Recognition of a DUF1330 domain-containing protein by a nanobody

The surface covered by the nanobody was a largely helical patch on a DUF1330 domain-containing protein from Alphaproteobacteria, rich in aromatic side chains and bordered by loops and a strand. No affinity was measured in this work, and every structure and outcome is a computed prediction.

Target sequence: MFHMLTCFDLKPGTEIGAFRSSYSDFVKYMQSINLVEGTGPIGERQSDTAMDTDGERDHSFFVIMSFKDRAQVDEAVALLYAHDGPSEVAHKAVYWKVENPVFICWQDLD

Starting nanobody: EVQLVESGGGLVQAGGSLRLSCVASGITISNDWMAWYRQPPGNERDWVATIFFDKTLSADSVKGRFTVSRDNAKNTLYLQMNSLEPEDTATYYCWDYDNDIWGQGTLVTVSS

A model of the two together, with the target as the first chain:
């Protein structure tokens, strides 16, 4: 599988519950058109633990979106970059709630 | 006041090149999700290319010919257009998706 970690903050005045709702709608729509396989839970950073060693990022929230393979993620990105149709409405509802996003992508090793 | 201003359009012969600029004022466009669109005469606005951070993607119709780039120090988005064809004739717009701001457009005319 192919995975994308999103590290993000919320824009001022945005509640995590509103983001969660919009994110769920976006993932469900993209699953319905076979452009996303699934998602992990939305997580909150625990920076005061001994294993949180990254001094470079200070994002509060994290989520992993998963895709069947590289081809599926490439098609999903192409759709979103064209800013067309229902995927744009659902994506805008997510993207306009986040601040300072960082994306890290990997594919499972065989 | 927040605005995007396109420039660099004009008349060019087929096979030629142009570089469009989109200068932002009142906002900083560093890392923003930005795109170029074009509207051919009498047609709807079509997606051309997108930049997000340093990652880019172009429409199949322009892939390999057009390159989007950004100069953060100049707060400017660029579209380098090579191997121009008459079908590329359109008004070209830049869009900042993060701020939902469109420029006024710059006309590109490609003669055969």
């Amino acid at each position: 599988m192919f995975h994308m970690l999103t590290c993000f903050d919320l824009k001022p005045g945005t509640e995590i519950g509103a983001f969660r709702s919009s994110y769920s709608d976006f993932v469900k729509y993209m699953q319905s058109i076979n452009l996303v396989e699934g998602t992990g839970p939305i997580g909150e950073r625990q920076s005061d633990t001994a294993m949180d060693t990254d001094g470079e990022r200070d994002h509060s929230f994290f989520v992993i979106m998963s895709f069947k393979d590289r081809a599926q993620v490439d098609e999903a990105v192409a759709l979103l970059y064209a800013h067309d149709g229902p995927s744009e409405v659902a994506h805008k509802a997510v993207y306009w709630k986040v601040e300072n996003p960082v994306f890290i992508c990997w594919q499972d090793l065989d | 006041e927040v605005q995007l201003v396109e420039s660099g359009g004009g008349l060019v012969q087929a096979g030629g090149s142009l570089r469009l600029s989109c200068v932002a004022s009142g906002i900083t466009i560093s890392n923003d999700w930005m795109a170029w669109y074009r509207q051919p005469p009498g047609n709807e606005r079509d997606w051309v290319a997108t930049i997000f951070f340093d990652k880019t993607l172009s429409a199949d119709s322009v892939k390999g010919r057009f390159t989007v780039s950004r100069d953060n120090a100049k707060n400017t988005l660029y579209l380098q257009m090579n191997s121009l064809e008459p079908e590329d004739t359109a008004t070209y717009y830049c869009w900042d998706y993060d701020n939902d701001i469109w420029g006024q457009g710059t006309l590109v005319t490609v003669s055969s």

Residues are numbered sequentially along each chain, without an antibody numbering scheme. Each step mutated the working design, the best one found up to that point, and was compared with it.

1. With F53S, the predicted affinity for the target fell sharply. The binder's Phe53, in CDR2, had only grazed target Pro101, yet the serine variant could not be placed reliably on the target. So light a contact hardly explained the loss, although a small polar group may have suited this nonpolar edge of the site poorly. Phe53 was retained.

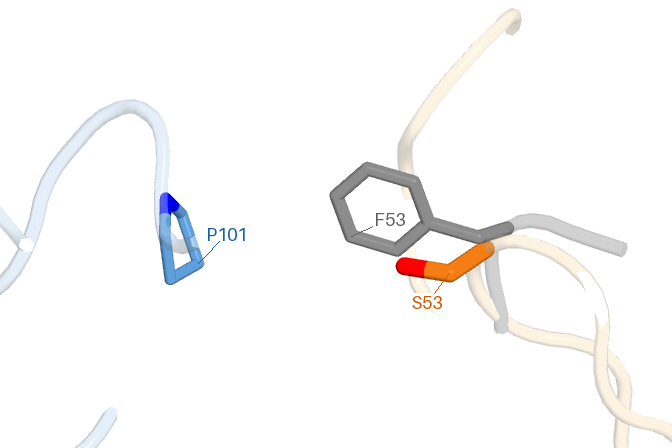
F53S laid onto the earlier pose near target Pro101, with the old side chain in gray, the new one in orange and target residues in blue. These views use one predicted model apiece and draw its polar contacts as dashes; the description keeps to bonds found in a majority of the models.

2. Under F53V, the modelled interface became neither appreciably stronger nor weaker. Valine gave up the glancing contact with target Pro101 and found no lasting partner. Set beside serine, this suggested that nonpolar character mattered more here than an aromatic ring. The mutation was not carried forward.

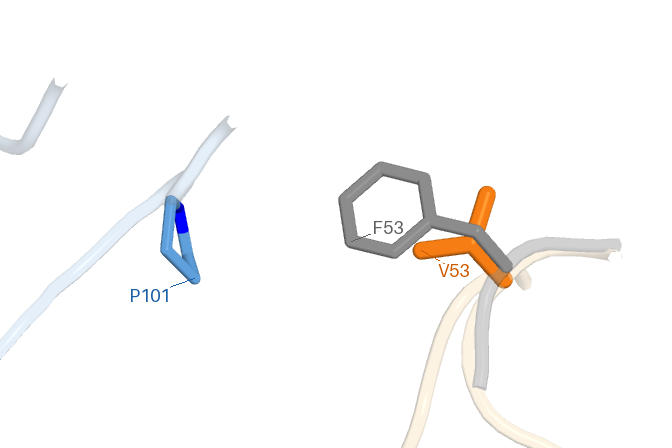
F53V beside target Pro101.

3. When D100T was made, predicted recognition of the target deteriorated greatly. The binder's Asp100, in CDR3, had rested against target Trp96, and with threonine no dependable complex emerged. The lost charge or the new branching near the backbone may have disturbed the loop, but the contacts did not settle the cause. Asp100 stayed.

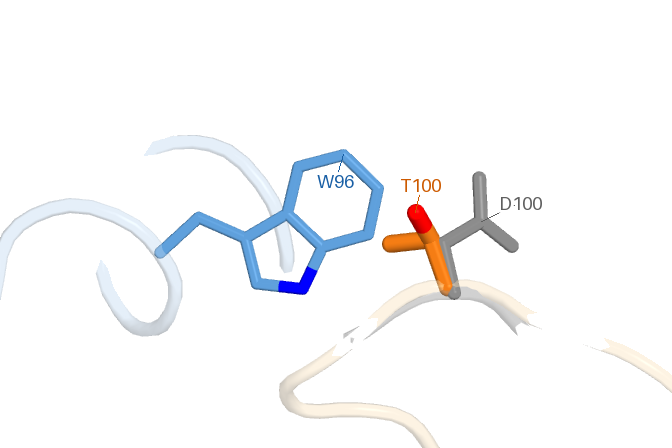
D100T laid onto the earlier pose, with target Trp96.

4. The binder with T50L was expected to bind far less avidly than the working design. Its Thr50, in CDR2, had lain against target Tyr81 and formed a hydrogen bond to that residue's backbone. Leucine is larger and has no hydroxyl to offer, which plausibly explained why no convincing binding mode was found. Threonine was kept.

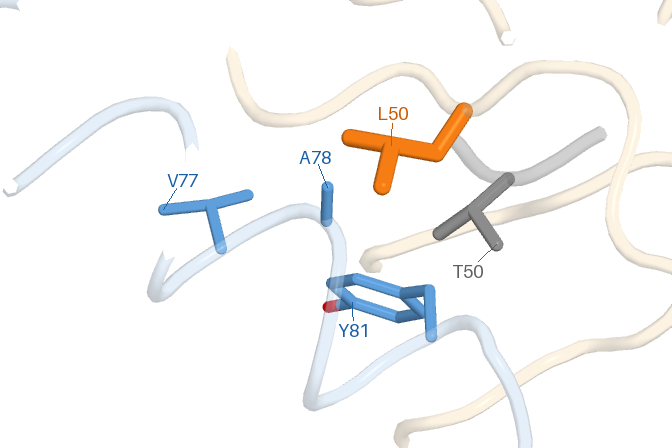
T50L with target Val77, Ala78 and Tyr81.

5. With W33V, the computed affinity dropped steeply. The binder's Trp33, in CDR1, had spread across target Leu80, Tyr81, His83, His91 and Tyr95 and was hydrogen-bonded to His83. Valine could presumably neither fill that space nor replace the polar contact, and the position of the variant on the target became uncertain. Trp33 remained.

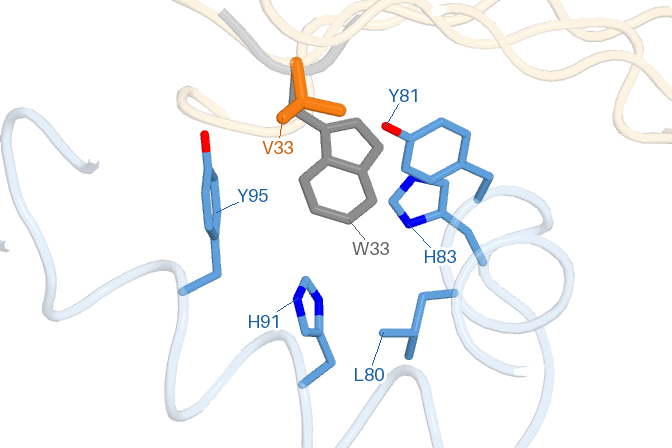
W33V laid onto the earlier pose among target Leu80, Tyr81, His83, His91 and Tyr95.

6. For F53D, the predicted outcome was a large loss of affinity. The faint contact between binder Phe53 and target Pro101 gave way to a complex that could not be modelled with assurance. A carboxylate is costly to strip of water beside nonpolar groups, and the result agreed with the preference inferred from serine and valine. The working design was unchanged.

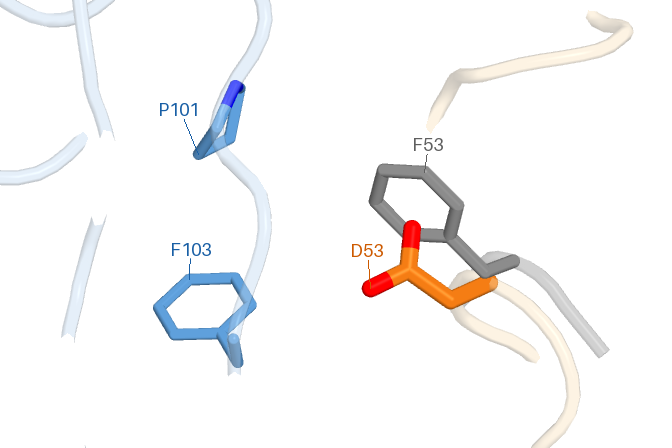
F53D laid onto the earlier pose near target Pro101 and Phe103.

7. Once L57V was introduced, the binder was predicted to bind more tightly. Its Leu57, in CDR2, had touched target Ala78 and Tyr81, whereas valine met only Tyr81. Since a contact was lost, the contacts alone did not account for the gain, though a shorter, stiffer side chain may have fitted more comfortably against the helix. This variant became the working design.

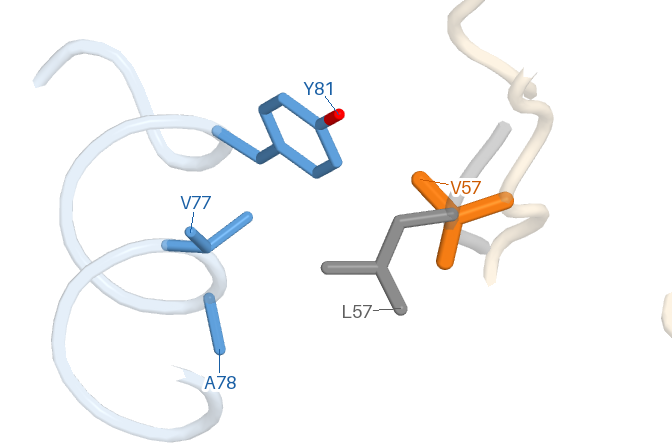
L57V with target Val77, Ala78 and Tyr81.

8. Under D98M, the modelled interface became much weaker. The binder's Asp98, in CDR3, had leaned on target Tyr95 and formed a hydrogen bond with it. Methionine is a poor substitute for such a polar contact, and the variant had no well-defined placement, suggesting that the loop relied on that bond in this design. Asp98 was retained.

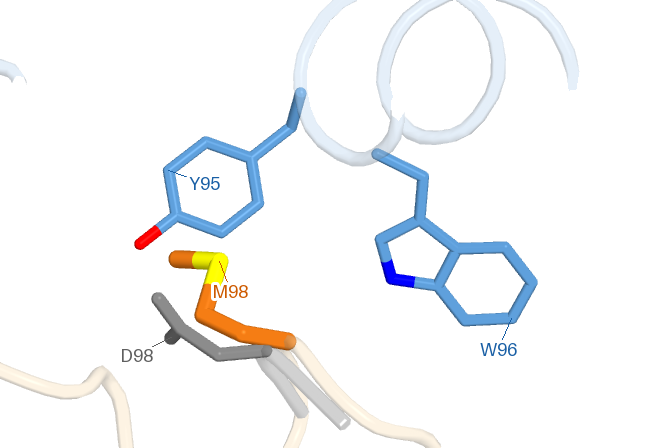
D98M laid onto the earlier pose, with target Tyr95 and Trp96.

9. When F53I+Y97S was made, predicted recognition improved greatly. Binder Phe53 had only brushed target Pro101 and Phe103, while Ile53 settled against Phe103. In CDR3, binder Tyr97 had contacted target His83, Glu88, His91, Tyr95 and Trp96, with hydrogen bonds to Glu88 and His91. Ser97 gave up most of this, but sat against target Tyr95, hydrogen-bonded to it, and preserved the bond from its own backbone to target Trp96. Elsewhere, binder Thr50 gained contact with target His83, binder Phe52 exchanged target Tyr95 for Tyr81, and binder Trp33 lost both its contact with target Leu80 and its hydrogen bond to His83. The interface seemed to have resettled as a whole, and neither mutation could be credited alone. Both entered the working design.

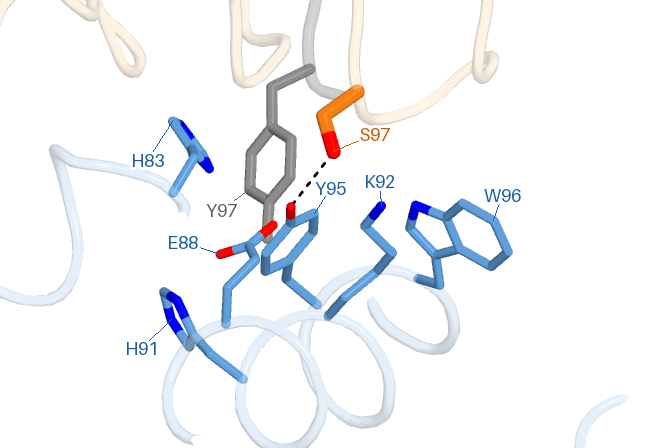
Y97S among target His83, Glu88, His91, Lys92, Tyr95 and Trp96.

10. The binder with W33Y+S97I was expected to bind far less avidly than the working design. Its Trp33 had covered target Tyr81, His83, His91 and Tyr95, and its Ser97 had been hydrogen-bonded to target Tyr95. The pair reduced the ring system at one position and removed the hydroxyl at the other, leaving no trustworthy model of the complex. Either change could have been responsible, and neither was kept.

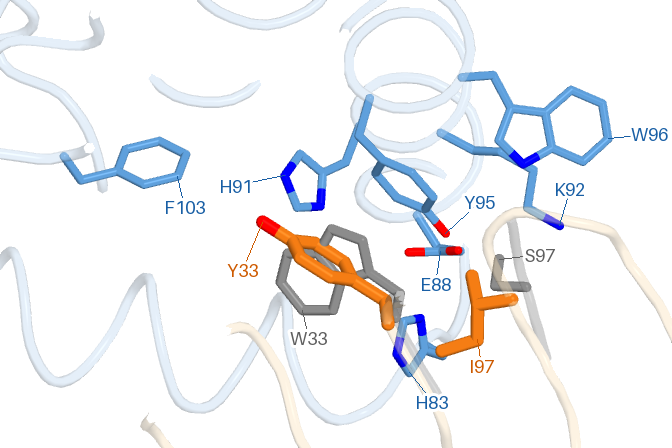
W33Y+S97I laid onto the earlier pose, with target residues including His83, His91, Tyr95 and Trp96.

11. With D98M, now made in the design carrying Ile53 and Ser97, the predicted affinity rose. Here binder Asp98 had only skimmed target Lys11, Tyr95 and Trp96, and the hydrogen bond to Tyr95 came from binder Ser97. Methionine laid its flexible, nonpolar side chain against target Tyr95 and Trp96. The contrast with step 8 suggested that aspartate became replaceable once it no longer supplied that bond. Met98 joined the working design.

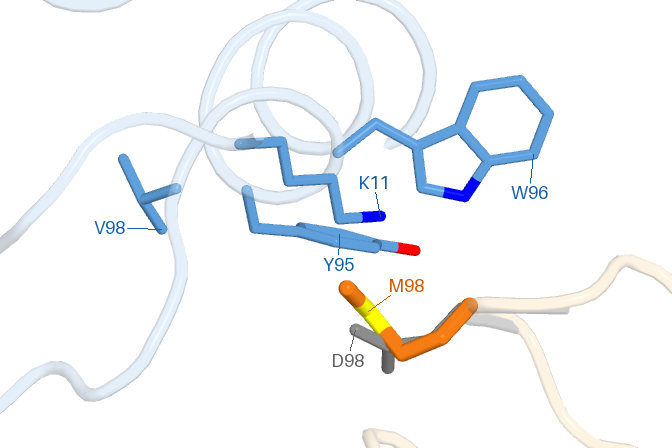
D98M with target Lys11, Tyr95, Trp96 and Val98.

12. For W95Y, the predicted outcome was a severe loss of affinity. The binder's Trp95, in CDR3, had pressed against target His83, and with tyrosine in its place the arrangement of the two proteins was uncertain. Aromatic character alone was apparently insufficient, perhaps because the broader indole was needed to cover the histidine or support the loop. Tryptophan stayed.

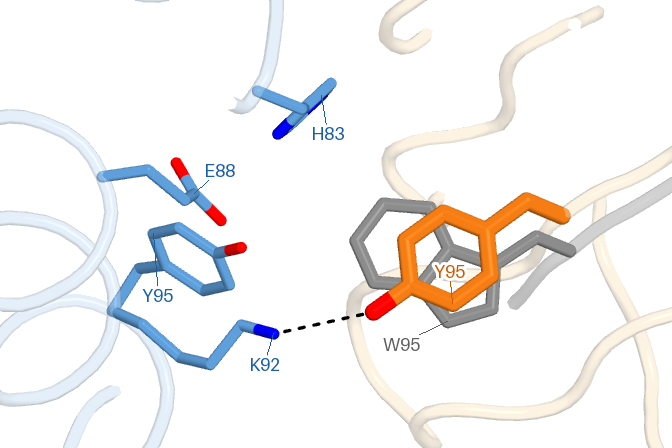
W95Y with target His83, Glu88, Lys92 and Tyr95.

13. Once S97L was introduced, the binder was predicted to bind much more loosely. Its Ser97 had touched target Tyr95 and made hydrogen bonds to that residue and, through its own backbone, to target Trp96. The leucine variant yielded no reliable complex. Bulk alone was an unlikely cause, since earlier designs had accommodated tyrosine here, and the hydroxyl shared by serine and tyrosine seemed the likelier requirement. Ser97 was kept.

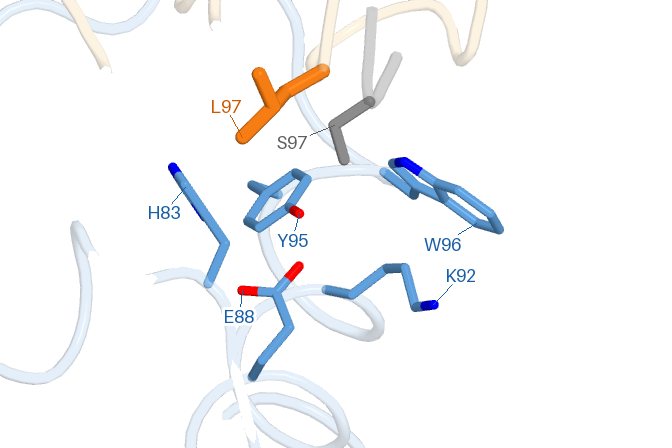
S97L with target His83, Glu88, Lys92, Tyr95 and Trp96.

14. Under K55Q, the modelled interface became far weaker. The binder's Lys55, in CDR2, had made only marginal contact with target Tyr81, yet the neutral glutamine variant could not be positioned with any certainty. The contacts did not explain an effect of this size. Lys55 remained.

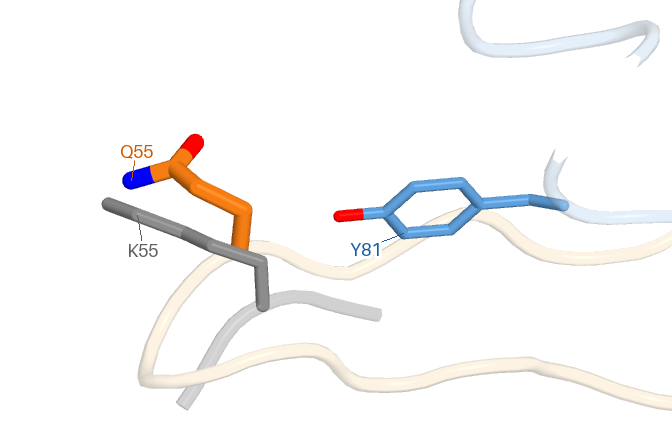
K55Q beside target Tyr81.

15. When W95L+S97I was made, predicted recognition deteriorated markedly. The pair removed the binder's indole from target His83 and its serine hydroxyl from target Tyr95, and no credible binding mode remained. The result was consistent with steps 12 and 13, although the two contributions could not be separated. The working design stood.

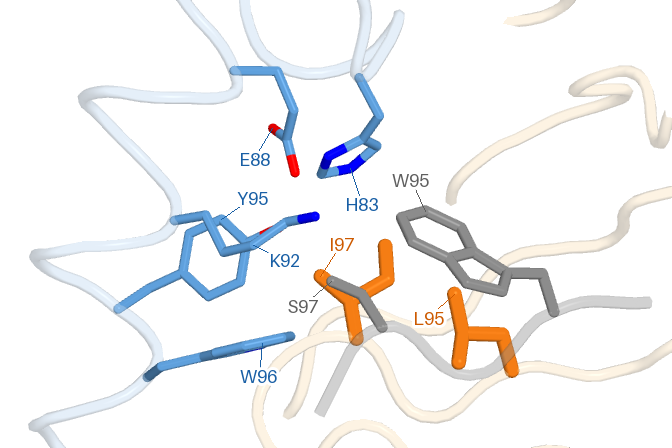
W95L+S97I with target His83, Glu88, Lys92, Tyr95 and Trp96.

16. The binder with V57A was expected to bind less avidly than the working design. Its Ala57 still touched target Tyr81, as valine had, but a lone methyl group presumably covered less of the ring. Together with step 7, this pointed to an optimum size between alanine and leucine. Val57 was retained.

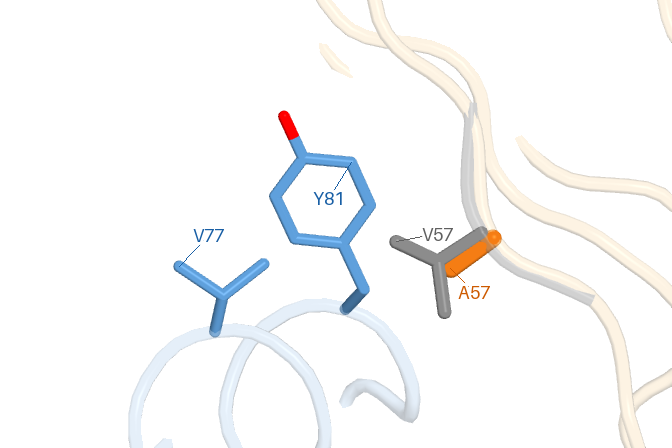
V57A with target Val77 and Tyr81.

The best design overall was that of step 11, carrying F53I+L57V+Y97S+D98M. Its interface was modelled with confidence, and it was predicted to bind far better than the starting nanobody.

Final nanobody: EVQLVESGGGLVQAGGSLRLSCVASGITISNDWMAWYRQPPGNERDWVATIFIDKTVSADSVKGRFTVSRDNAKNTLYLQMNSLEPEDTATYYCWDSMNDIWGQGTLVTVSS

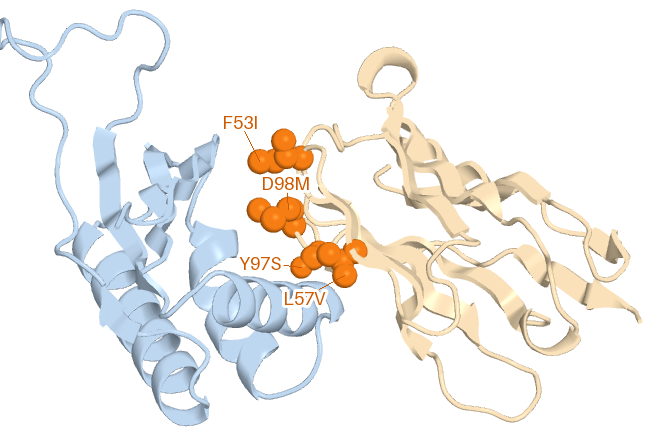
The final complex, with the target in pale blue, the binder in pale orange and the side chains that differ from the start as orange spheres.

The predictions favored a binder that covered the target's Tyr81, His83, Tyr95 and Trp96 with well-fitted side chains and a few hydrogen bonds. Tryptophans were preferred at binder position 33, spanning target Tyr81, His83, His91 and Tyr95, and at binder position 95, against target His83. Around target Tyr81, the models favored the binder's small, hydrogen-bonding Thr50 and medium-sized Val57, accompanied by its Trp47 and Phe52, which were never varied. Binder position 53 suited a nonpolar residue, finally isoleucine against target Phe103. Facing target Tyr95 and Trp96, the favored binder arrangement was a hydroxyl-bearing Ser97, a nonpolar Met98 and the original Asp100.

The predictions argued against smaller replacements for binder Trp33 or Trp95, serine or aspartate at 53, leucine at 50, alanine at 57 and purely aliphatic side chains at 97. They also disfavored K55Q and D100T, for reasons the contacts left open. Methionine at binder position 98 was favored only in the design carrying Ile53 and Ser97, where aspartate no longer held a hydrogen bond to the target.